# Reading a Two-Helix Interface on an SRPBCC Protein

## The starting design and how it sits

The target is an SRPBCC family protein from Alphaproteobacteria, and the binder is a 74-residue minibinder. Every pose and outcome below is a computer prediction, scored by a model and not measured in a laboratory.

Target sequence: MTGIAQLQHRFALPVEELWALIGDFGQVGRWSGRPPEACVQEGEGIGALRTLTLDDGRQVVDRLEAEGDRFYSYSIVSSPFPVKSYAATMSVASVDARTSELTWRGTVEPDGMSDEQGAALFESMYKYGVGLMERQIARMQQPDGIGPAGRAE

Starting binder sequence: NEFPEFTPQEVEAILEMLLVLAEDDPDLKKEIEELMKNIDDKGSEGYRKRLKRVIKKVLKKSGSSFLAFFLAFL

Backbone model:
């Protein structure tokens, strides 16, 4: 049995710029505020592993399962979360020339809670992640802002 | 100081998570709902102190790794 977590969110930002910020599986630091050493990728392409190190030393290890022009899918290999399995997709689409939309959808097999509770917890994690993305976008749009990897725009 | 200044989206996400984790605790649920009701005050020192207190209570009660994950991003 699985829970379904999903969040859709519109950004005041063209889709190309949104994807440049959030679309690199191994570059979570571009939008998350985490330092480079807290997000390390091993390997390239499908099967690559991403290790996210939390402030308390606990780690989340994800595997890249699929990718395309405007999406990537991943699964948890190892984490402190009470889950038997978790897989998700981040995808983006243009709404118009200045507006884009993220769809973040995951399936979770929770351990020790209901499917509904597991889904709600991952949905709250998605909302938190969107908050981090909005914070980073706001920083990049200030007159003296510093964007990820320099201002690609 | 354990918590930086939160964006509105961050505070909403935290409160929604806390509601799930405190589902079986009516008093704690009430505290969380009050914070949600007064979210416009989120920048105030008093609001931030109440939020920190509720987070710690939920973490102690549930031991939730989801909440610990959120704290690592703060």
């Amino acid at each position: 049995m699985t829970g379904i977590a999903q969040l859709q969110h519109r950004f005041a930002l063209p889709v190309e710029e949104l994807w440049a910020l959030i679309g690199d599986f191994g570059q979570v630091g571009r939008w998350s505020g985490r330092p480079p050493e807290a997000c390390v990728q091993e390997g390239e392409g499908i099967g690559a592993l991403r290790t996210l190190t939390l402030d308390d030393g606990r780690q989340v290890v994800d595997r890249l399962e699929a990718e395309g022009d405007r999406f990537y899918s991943y699964s948890i290999v190892s984490s402190p979360f009470p889950v038997k399995s978790y897989a998700a997709t981040m995808s983006v689409a243009s709404v118009d020339a200045r507006t884009s939309e993220l769809t973040w959808r995951g399936t979770v097999e929770p351990d020790g809670m209901s499917d509904e509770q597991g889904a709600a917890l991952f949905e709250s994690m998605y909302k938190y992640g969107v908050g981090l993305m909005e914070r980073q976008i706001a920083r990049m749009q200030q007159p003296d802002g510093i964007g990820p990897a320099g201002r690609a725009e | 100081n354990e918590f930086p200044e939160f964006t509105p989206q961050e505070v909403e996400a935290i409160l929604e998570m806390l509601l799930v984790l405190a589902e079986d605790d009516p008093d704690l649920k009430k505290e969380i709902e009050e914070l949600m009701k007064n979210i416009d005050d989120k920048g105030s020192e008093g609001y931030r102190k109440r939020l920190k207190r509720v987070i710690k209570k939920v973490l102690k009660k549930s031991g939730s790794s989801f909440l610990a994950f959120f704290l690592a991003f703060l």

The binder uses two of its helices. Helix 1 and the loop before it lie along a long target helix running from Gln117 to Arg135. Binder Glu10 and Glu16 form salt bridges with target Arg135 and Lys127, while Met17, Val20 and Leu21 cover a greasier stretch around Leu121 and Met125. Helix 4, near the binder's C-terminus, places Phe66, Phe69, Phe70 and Phe73 against target residues that include Phe81, Pro82, Met125, Tyr128 and Arg34.

Each step changes the template, meaning the best design so far.

## Helix 1 and the loop before it

Step 1 is E5S/V20H/L74M, within the binding region of the binder, and it is predicted to strongly disfavor binding to the target. In the template, the backbone of Glu5 hydrogen-bonds to target Arg135, Val20 packs on Gln117, Ala120 and Leu121, and Leu74 rests on Tyr128. The model finds no reliable placement for the three replacements. Histidine is more polar than valine, which may suit the greasy patch poorly, but the mutations came together and none can be singled out. The template stays as it was.

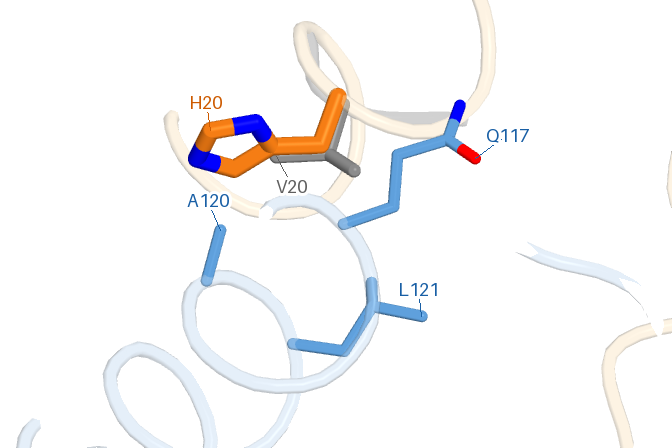
V20H, with the old side chain in gray, the new one in orange and target residues Gln117, Ala120 and Leu121 in blue, the variant being laid onto the earlier pose. The close-ups each come from a single predicted structure, whose polar contacts are dashed; the text counts only contacts that most of the models share.

Step 2 is F6H/A13L/I14Y. For this variant, binding to the target probably deteriorates. Phe6 makes only slight contact with target Arg135, whereas Ala13 sits on Lys127 and Tyr128, and Ile14 on Tyr128. None of the new side chains settles into a trustworthy position. Leucine and tyrosine are both larger than what they replace, so crowding is a possible cause, though the trial cannot separate the three. The template is kept.

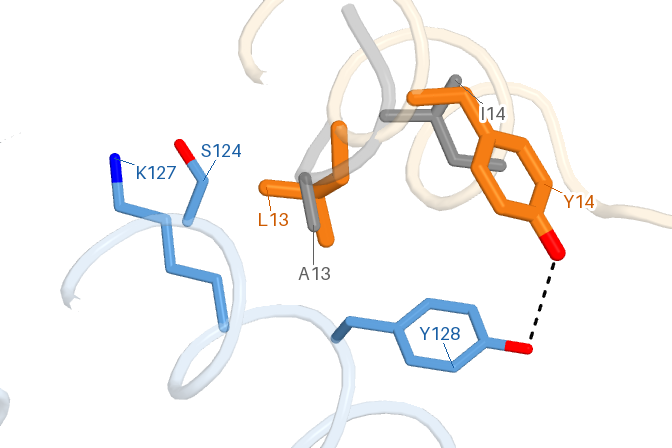
A13L and I14Y beside target residues Ser124, Lys127 and Tyr128.

Step 3 is A13G. It is predicted to improve binding. Glycine has no side chain beyond a hydrogen, and Gly13 now only grazes Ser124, Lys127 and Tyr128. Nearby, the side chain of binder Thr7 gains a hydrogen bond to the backbone of target Gly131 and packs on Gly131 and Glu134. The smaller residue may let the helix sit more comfortably here. A13G enters the template.

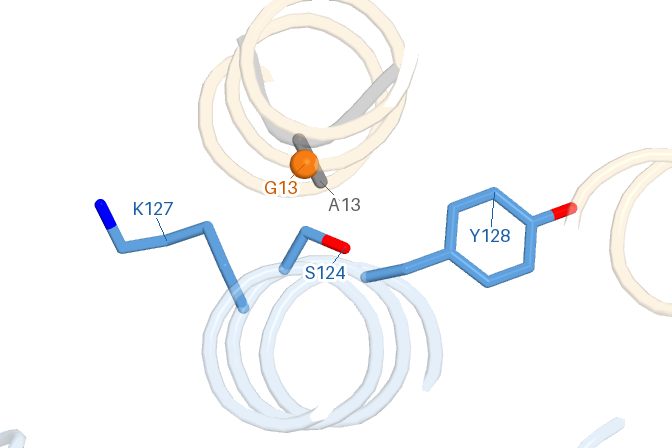
A13G beside target residues Ser124, Lys127 and Tyr128.

Step 4 is E16D. The variant's engagement with the target likely fades. Aspartate keeps the negative charge and the salt bridge to target Lys127, and it adds packing on Ser124. Elsewhere, though, Gln9 loses its packing on Lys127 and Glu12 loses its salt bridge to the same lysine. Aspartate's shorter side chain may disturb how the neighboring residues share Lys127. Glu16 remains in the template.

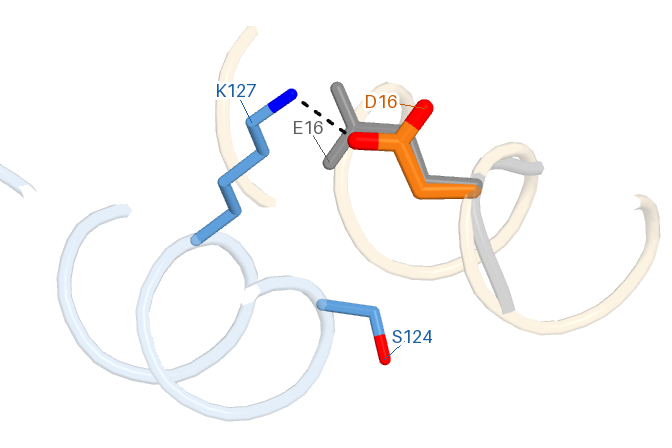
E16D beside target residues Ser124 and Lys127.

Step 5 is G13Q. For binding to the target, it is predicted to be strongly detrimental. Gly13 lies close to Ser124, Lys127 and Tyr128 while barely touching them. Glutamine brings a long polar side chain to that spot, and the model no longer gives it a dependable pose. Its bulk is the likeliest problem. The template keeps Gly13.

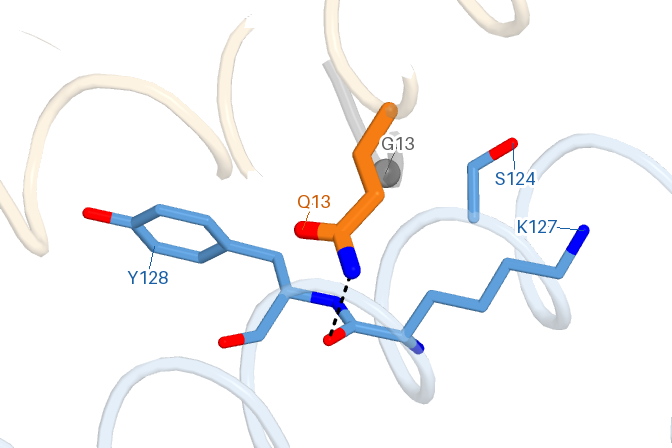
G13Q beside target residues Ser124, Lys127 and Tyr128.

Step 6 is E12Y, within the binding region of the binder, and it is predicted to disfavor binding to the target by a wide margin. Glu12 packs on target Lys127 and forms a salt bridge with it. Tyrosine carries no negative charge to offer the lysine, and its placement is unresolved. Losing that charge pairing is a reasonable explanation. Glu12 stays.

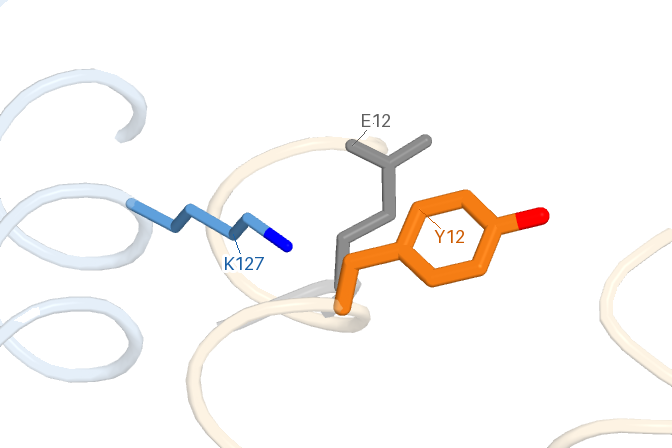
E12Y beside target residue Lys127.

## The end of helix 4, near Arg34

Step 7 is F73E. For this variant, binding to the target probably improves. Phe73 packs on target Arg34, Tyr128 and Leu132; Glu73 gives up that packing and forms a salt bridge with Arg34. Opposite charges plausibly help here, but the contacts do not show how much of the gain they supply. Glu73 joins Gly13 in the template.

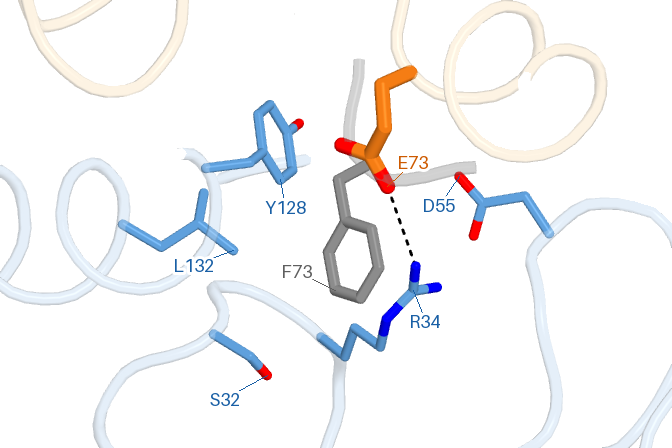
F73E beside target residues Ser32, Arg34, Asp55, Tyr128 and Leu132.

Step 8 is T7S/E23V/E73L. Together these are predicted to weaken binding greatly. Ser7 barely meets Gly131, where Thr7 had a hydrogen bond and broader packing. Val23 cannot replace the hydrogen bond from Glu23 to target Gln117, and Leu73 exchanges the Arg34 salt bridge for packing on Tyr128. Several polar links vanish at once, which may explain the drop without showing which loss matters most. The template is unchanged.

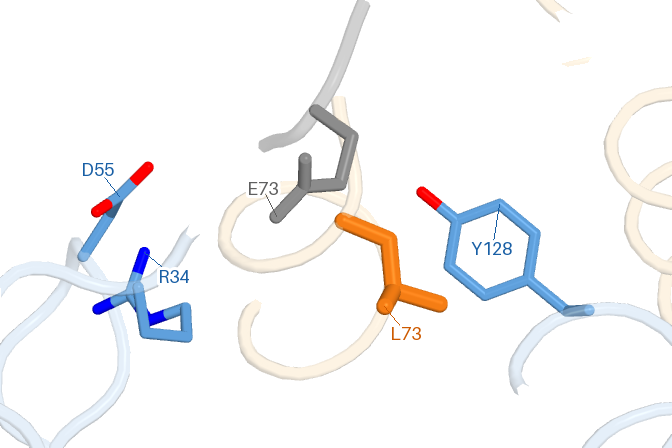
E73L beside target residues Arg34, Asp55 and Tyr128.

## Gln9 and position 73

Step 9 is Q9E. The variant's engagement with the target likely remains steady. Glutamine and glutamate are similar in size, and both pack on target His9, Lys127 and Val130. The new negative charge lies near target Glu134, a mild repulsion that nearby Lys127 might offset. With no clear gain, Gln9 stays in the template.

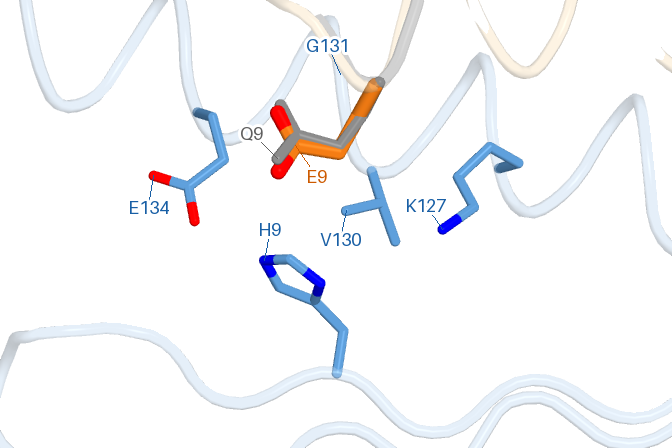
Q9E beside target residues His9, Lys127, Val130, Gly131 and Glu134.

Step 10 is E73K. For binding to the target, it is predicted to be neutral. The lysine reverses the charge, so the salt bridge to Arg34 disappears and Lys73 packs on Tyr128 instead. Contacts also shift at a distance: Ser65 swaps its links to Pro80 for a backbone hydrogen bond to Arg58. The Arg34 salt bridge therefore seems not to be decisive in this setting. The template retains Glu73.

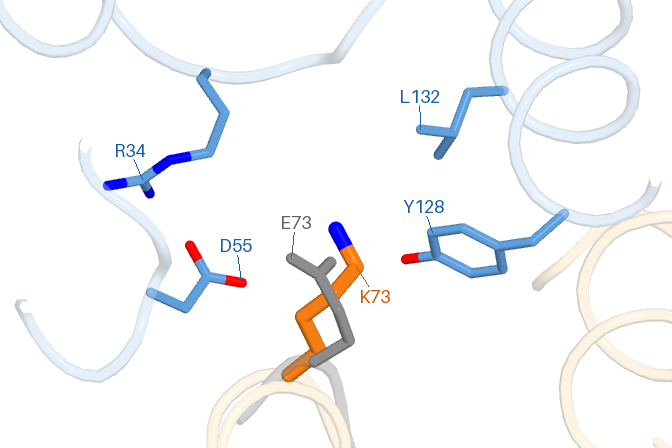
E73K beside target residues Arg34, Asp55, Tyr128 and Leu132.

Step 11 is Q9H, within the binding region of the binder, and it is predicted to disfavor binding to the target. The binder's new His9 still packs on Lys127 and Val130 but loses contact with the target's own His9. The ring's different shape may fill this spot less well than glutamine. Gln9 is kept.

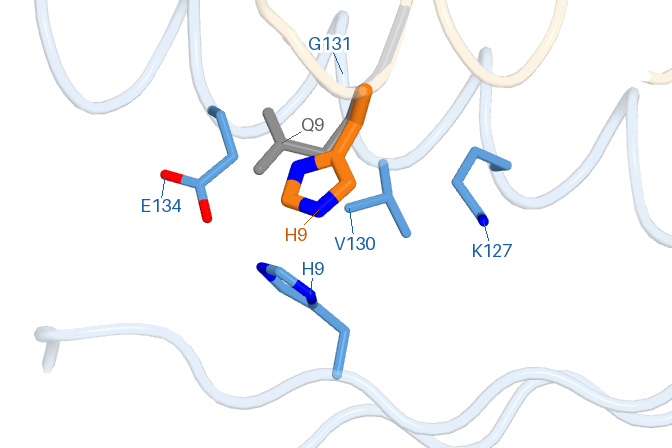
Q9H beside target residues His9, Lys127, Val130, Gly131 and Glu134.

## Helix 4 beside Leu54 and Pro80

Step 12 is F6W/F69A/E73L. For this variant, binding to the target probably improves by a large margin. Trp6 holds no lasting target contact. Ala69 packs on Pro80 and Phe81 where Phe69 had packed on Leu54. Leu73 now packs on Leu54, and its backbone hydrogen-bonds to Arg34. Next door, Ala72 packs on Leu54 and Asp56 and pairs backbone to backbone with Asp55. A smaller residue at 69 may let the helix settle closer, but the credit belongs to the set. All three mutations enter the template, beside Gly13.

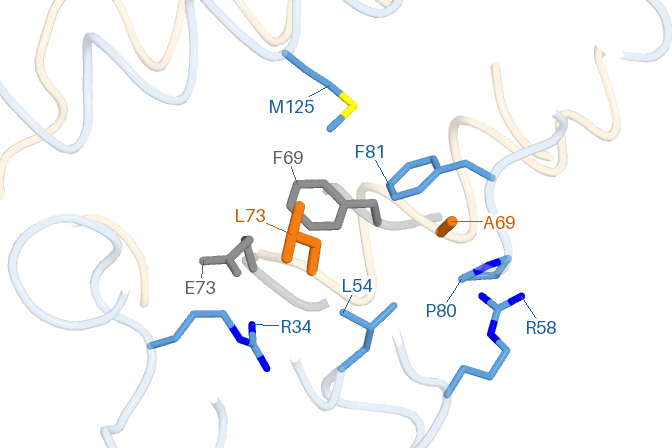
F69A and E73L beside target residues Arg34, Leu54, Arg58, Pro80, Phe81 and Met125, with the old binder laid onto the new pose.

## The acidic face of helix 1

Step 13 is E16D, retested on the new template. It is predicted to weaken binding. Asp16 again holds its salt bridge with Lys127, while Glu12 again loses its own, and Glu23 drops its hydrogen bond to Gln117. As before, the shorter acid may upset its neighbors. Glu16 stays.

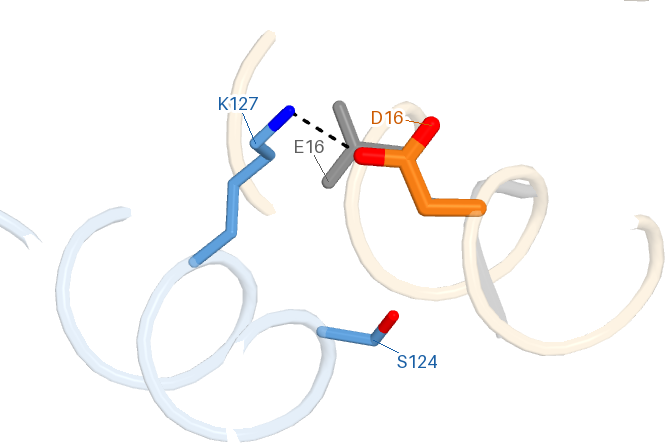
E16D beside target residues Ser124 and Lys127, in the newer template.

Step 14 is E10L/E12R/E23D. The variant's engagement with the target likely fades severely. Glu10 pairs with Arg135, Glu12 with Lys127, and Glu23 hydrogen-bonds to Gln117; the model places none of the replacements with confidence. Leucine removes one negative charge, and arginine sets a positive charge where Lys127 already is. Those charge changes are a likely burden, though the three effects cannot be separated. The template holds.

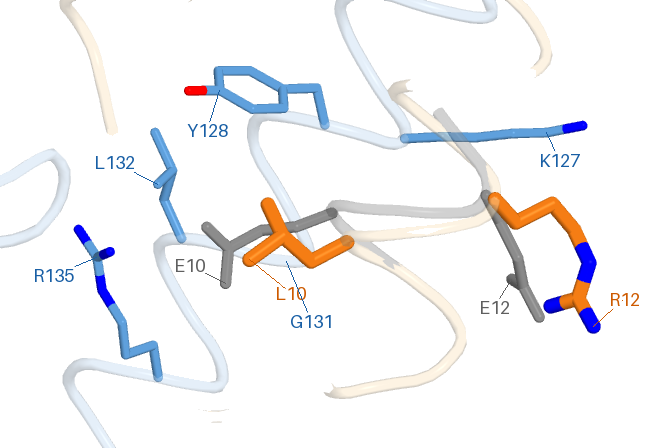
E10L and E12R beside target residues Lys127, Tyr128, Gly131, Leu132 and Arg135.

## Both helices together

Step 15 is V20A/F66W/L73W. For binding to the target, the set is predicted to be strongly detrimental. Ala20 loses Gln117, and Trp66 gains Pro80 but loses Phe122 and Met125. Trp73 keeps its backbone hydrogen bond to Arg34 and even adds packing, yet Ala72 loses Leu54. Poorer fit of the changed side chains may contribute, with no single culprit. The template is unchanged.

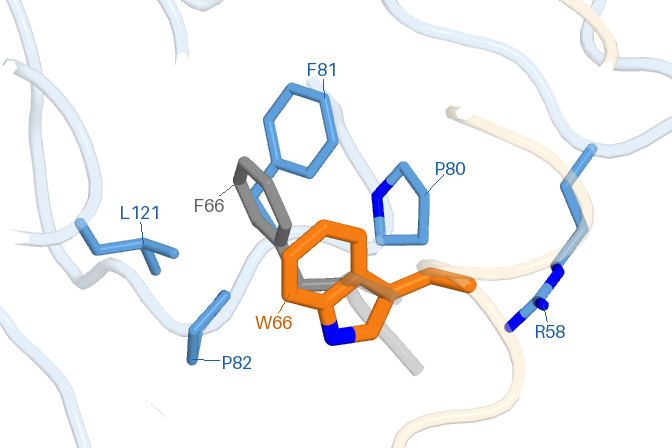
F66W beside target residues Arg58, Pro80, Phe81, Pro82 and Leu121, with the old binder laid onto the new pose.

Step 16 is E10R/A69I/L73F, within the binding region of the binder, and it is predicted to strongly disfavor binding to the target. Arg10 gains a hydrogen bond to Tyr128 but trades a salt bridge with Arg135 for like charges close together. Ile69 adds contact with Arg58, while Phe73 loses the backbone hydrogen bond to Arg34. The charge clash is a plausible contributor, not a proven sole cause. The template stays.

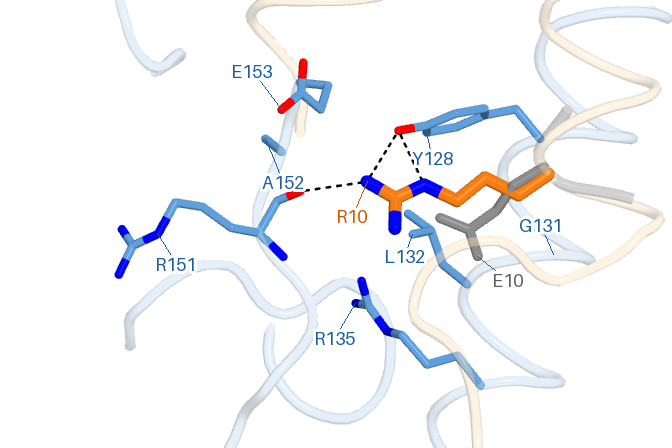
E10R beside target residues Tyr128, Gly131, Leu132, Arg135, Arg151, Ala152 and Glu153.

Step 17 is A69I. For this variant, binding to the target probably deteriorates. Isoleucine touches the same Pro80 and Phe81 as alanine, so its own contacts do not explain the result. Glu16, however, loses its salt bridge with Lys127. The added bulk may shift the binder slightly. Ala69 is kept.

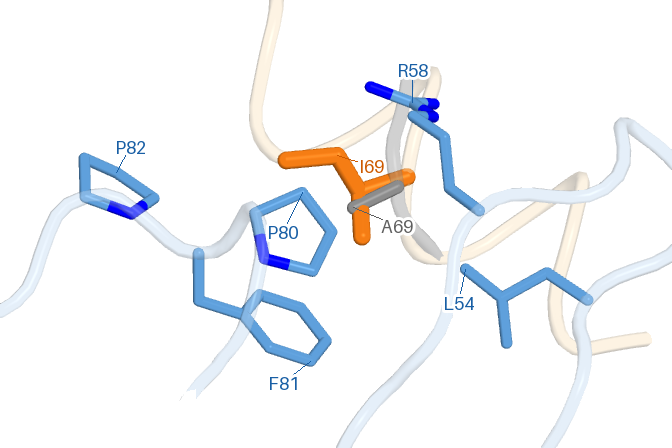
A69I beside target residues Leu54, Arg58, Pro80, Phe81 and Pro82.

## The final design

The best design is the template from step 12, carrying F6W/A13G/F69A/F73L relative to the start. Its binding is predicted to be far better than the starting design's.

Final binder sequence: NEFPEWTPQEVEGILEMLLVLAEDDPDLKKEIEELMKNIDDKGSEGYRKRLKRVIKKVLKKSGSSFLAAFLALL

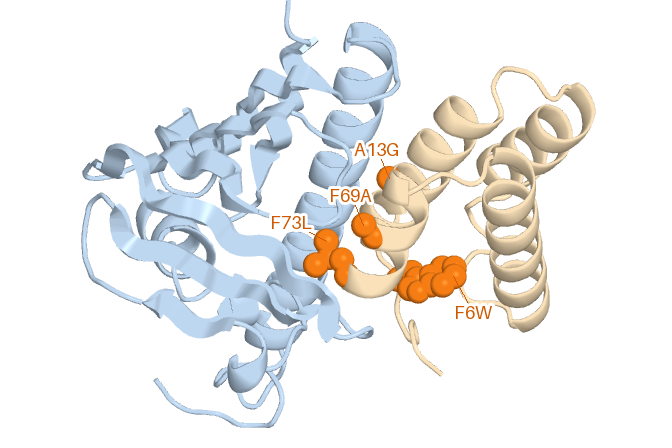
The whole final complex, with the target in pale blue, the binder in pale orange and the side chains that differ from the start as orange spheres.

## What this target wants from a binder

Along the target's long helix, the predictions favor acids facing bases: Glu10 toward Arg135, and Glu12 and Glu16 toward Lys127. Length matters as well as charge, since aspartate at 16 fares worse in both templates. Position 13 favors glycine, and larger side chains there are best avoided. Gln9 can become glutamate at little predicted cost, but not histidine.

Greasy contacts complete the surface. Val20 and Phe66 cover the area around Leu121, and changes to them appear only in losing sets, so keeping them is prudent, not proven necessary. The same caution applies to Thr7 and Glu23, which supply hydrogen bonds. On helix 4, position 69 favors small alanine over isoleucine in the final setting. Position 73 depends on context: glutamate beats phenylalanine early on, lysine matches glutamate, and leucine appears in both a losing set and the winning one. A sound plan keeps the acids, keeps 13 and 69 small, and tests position 73 alongside its neighbors.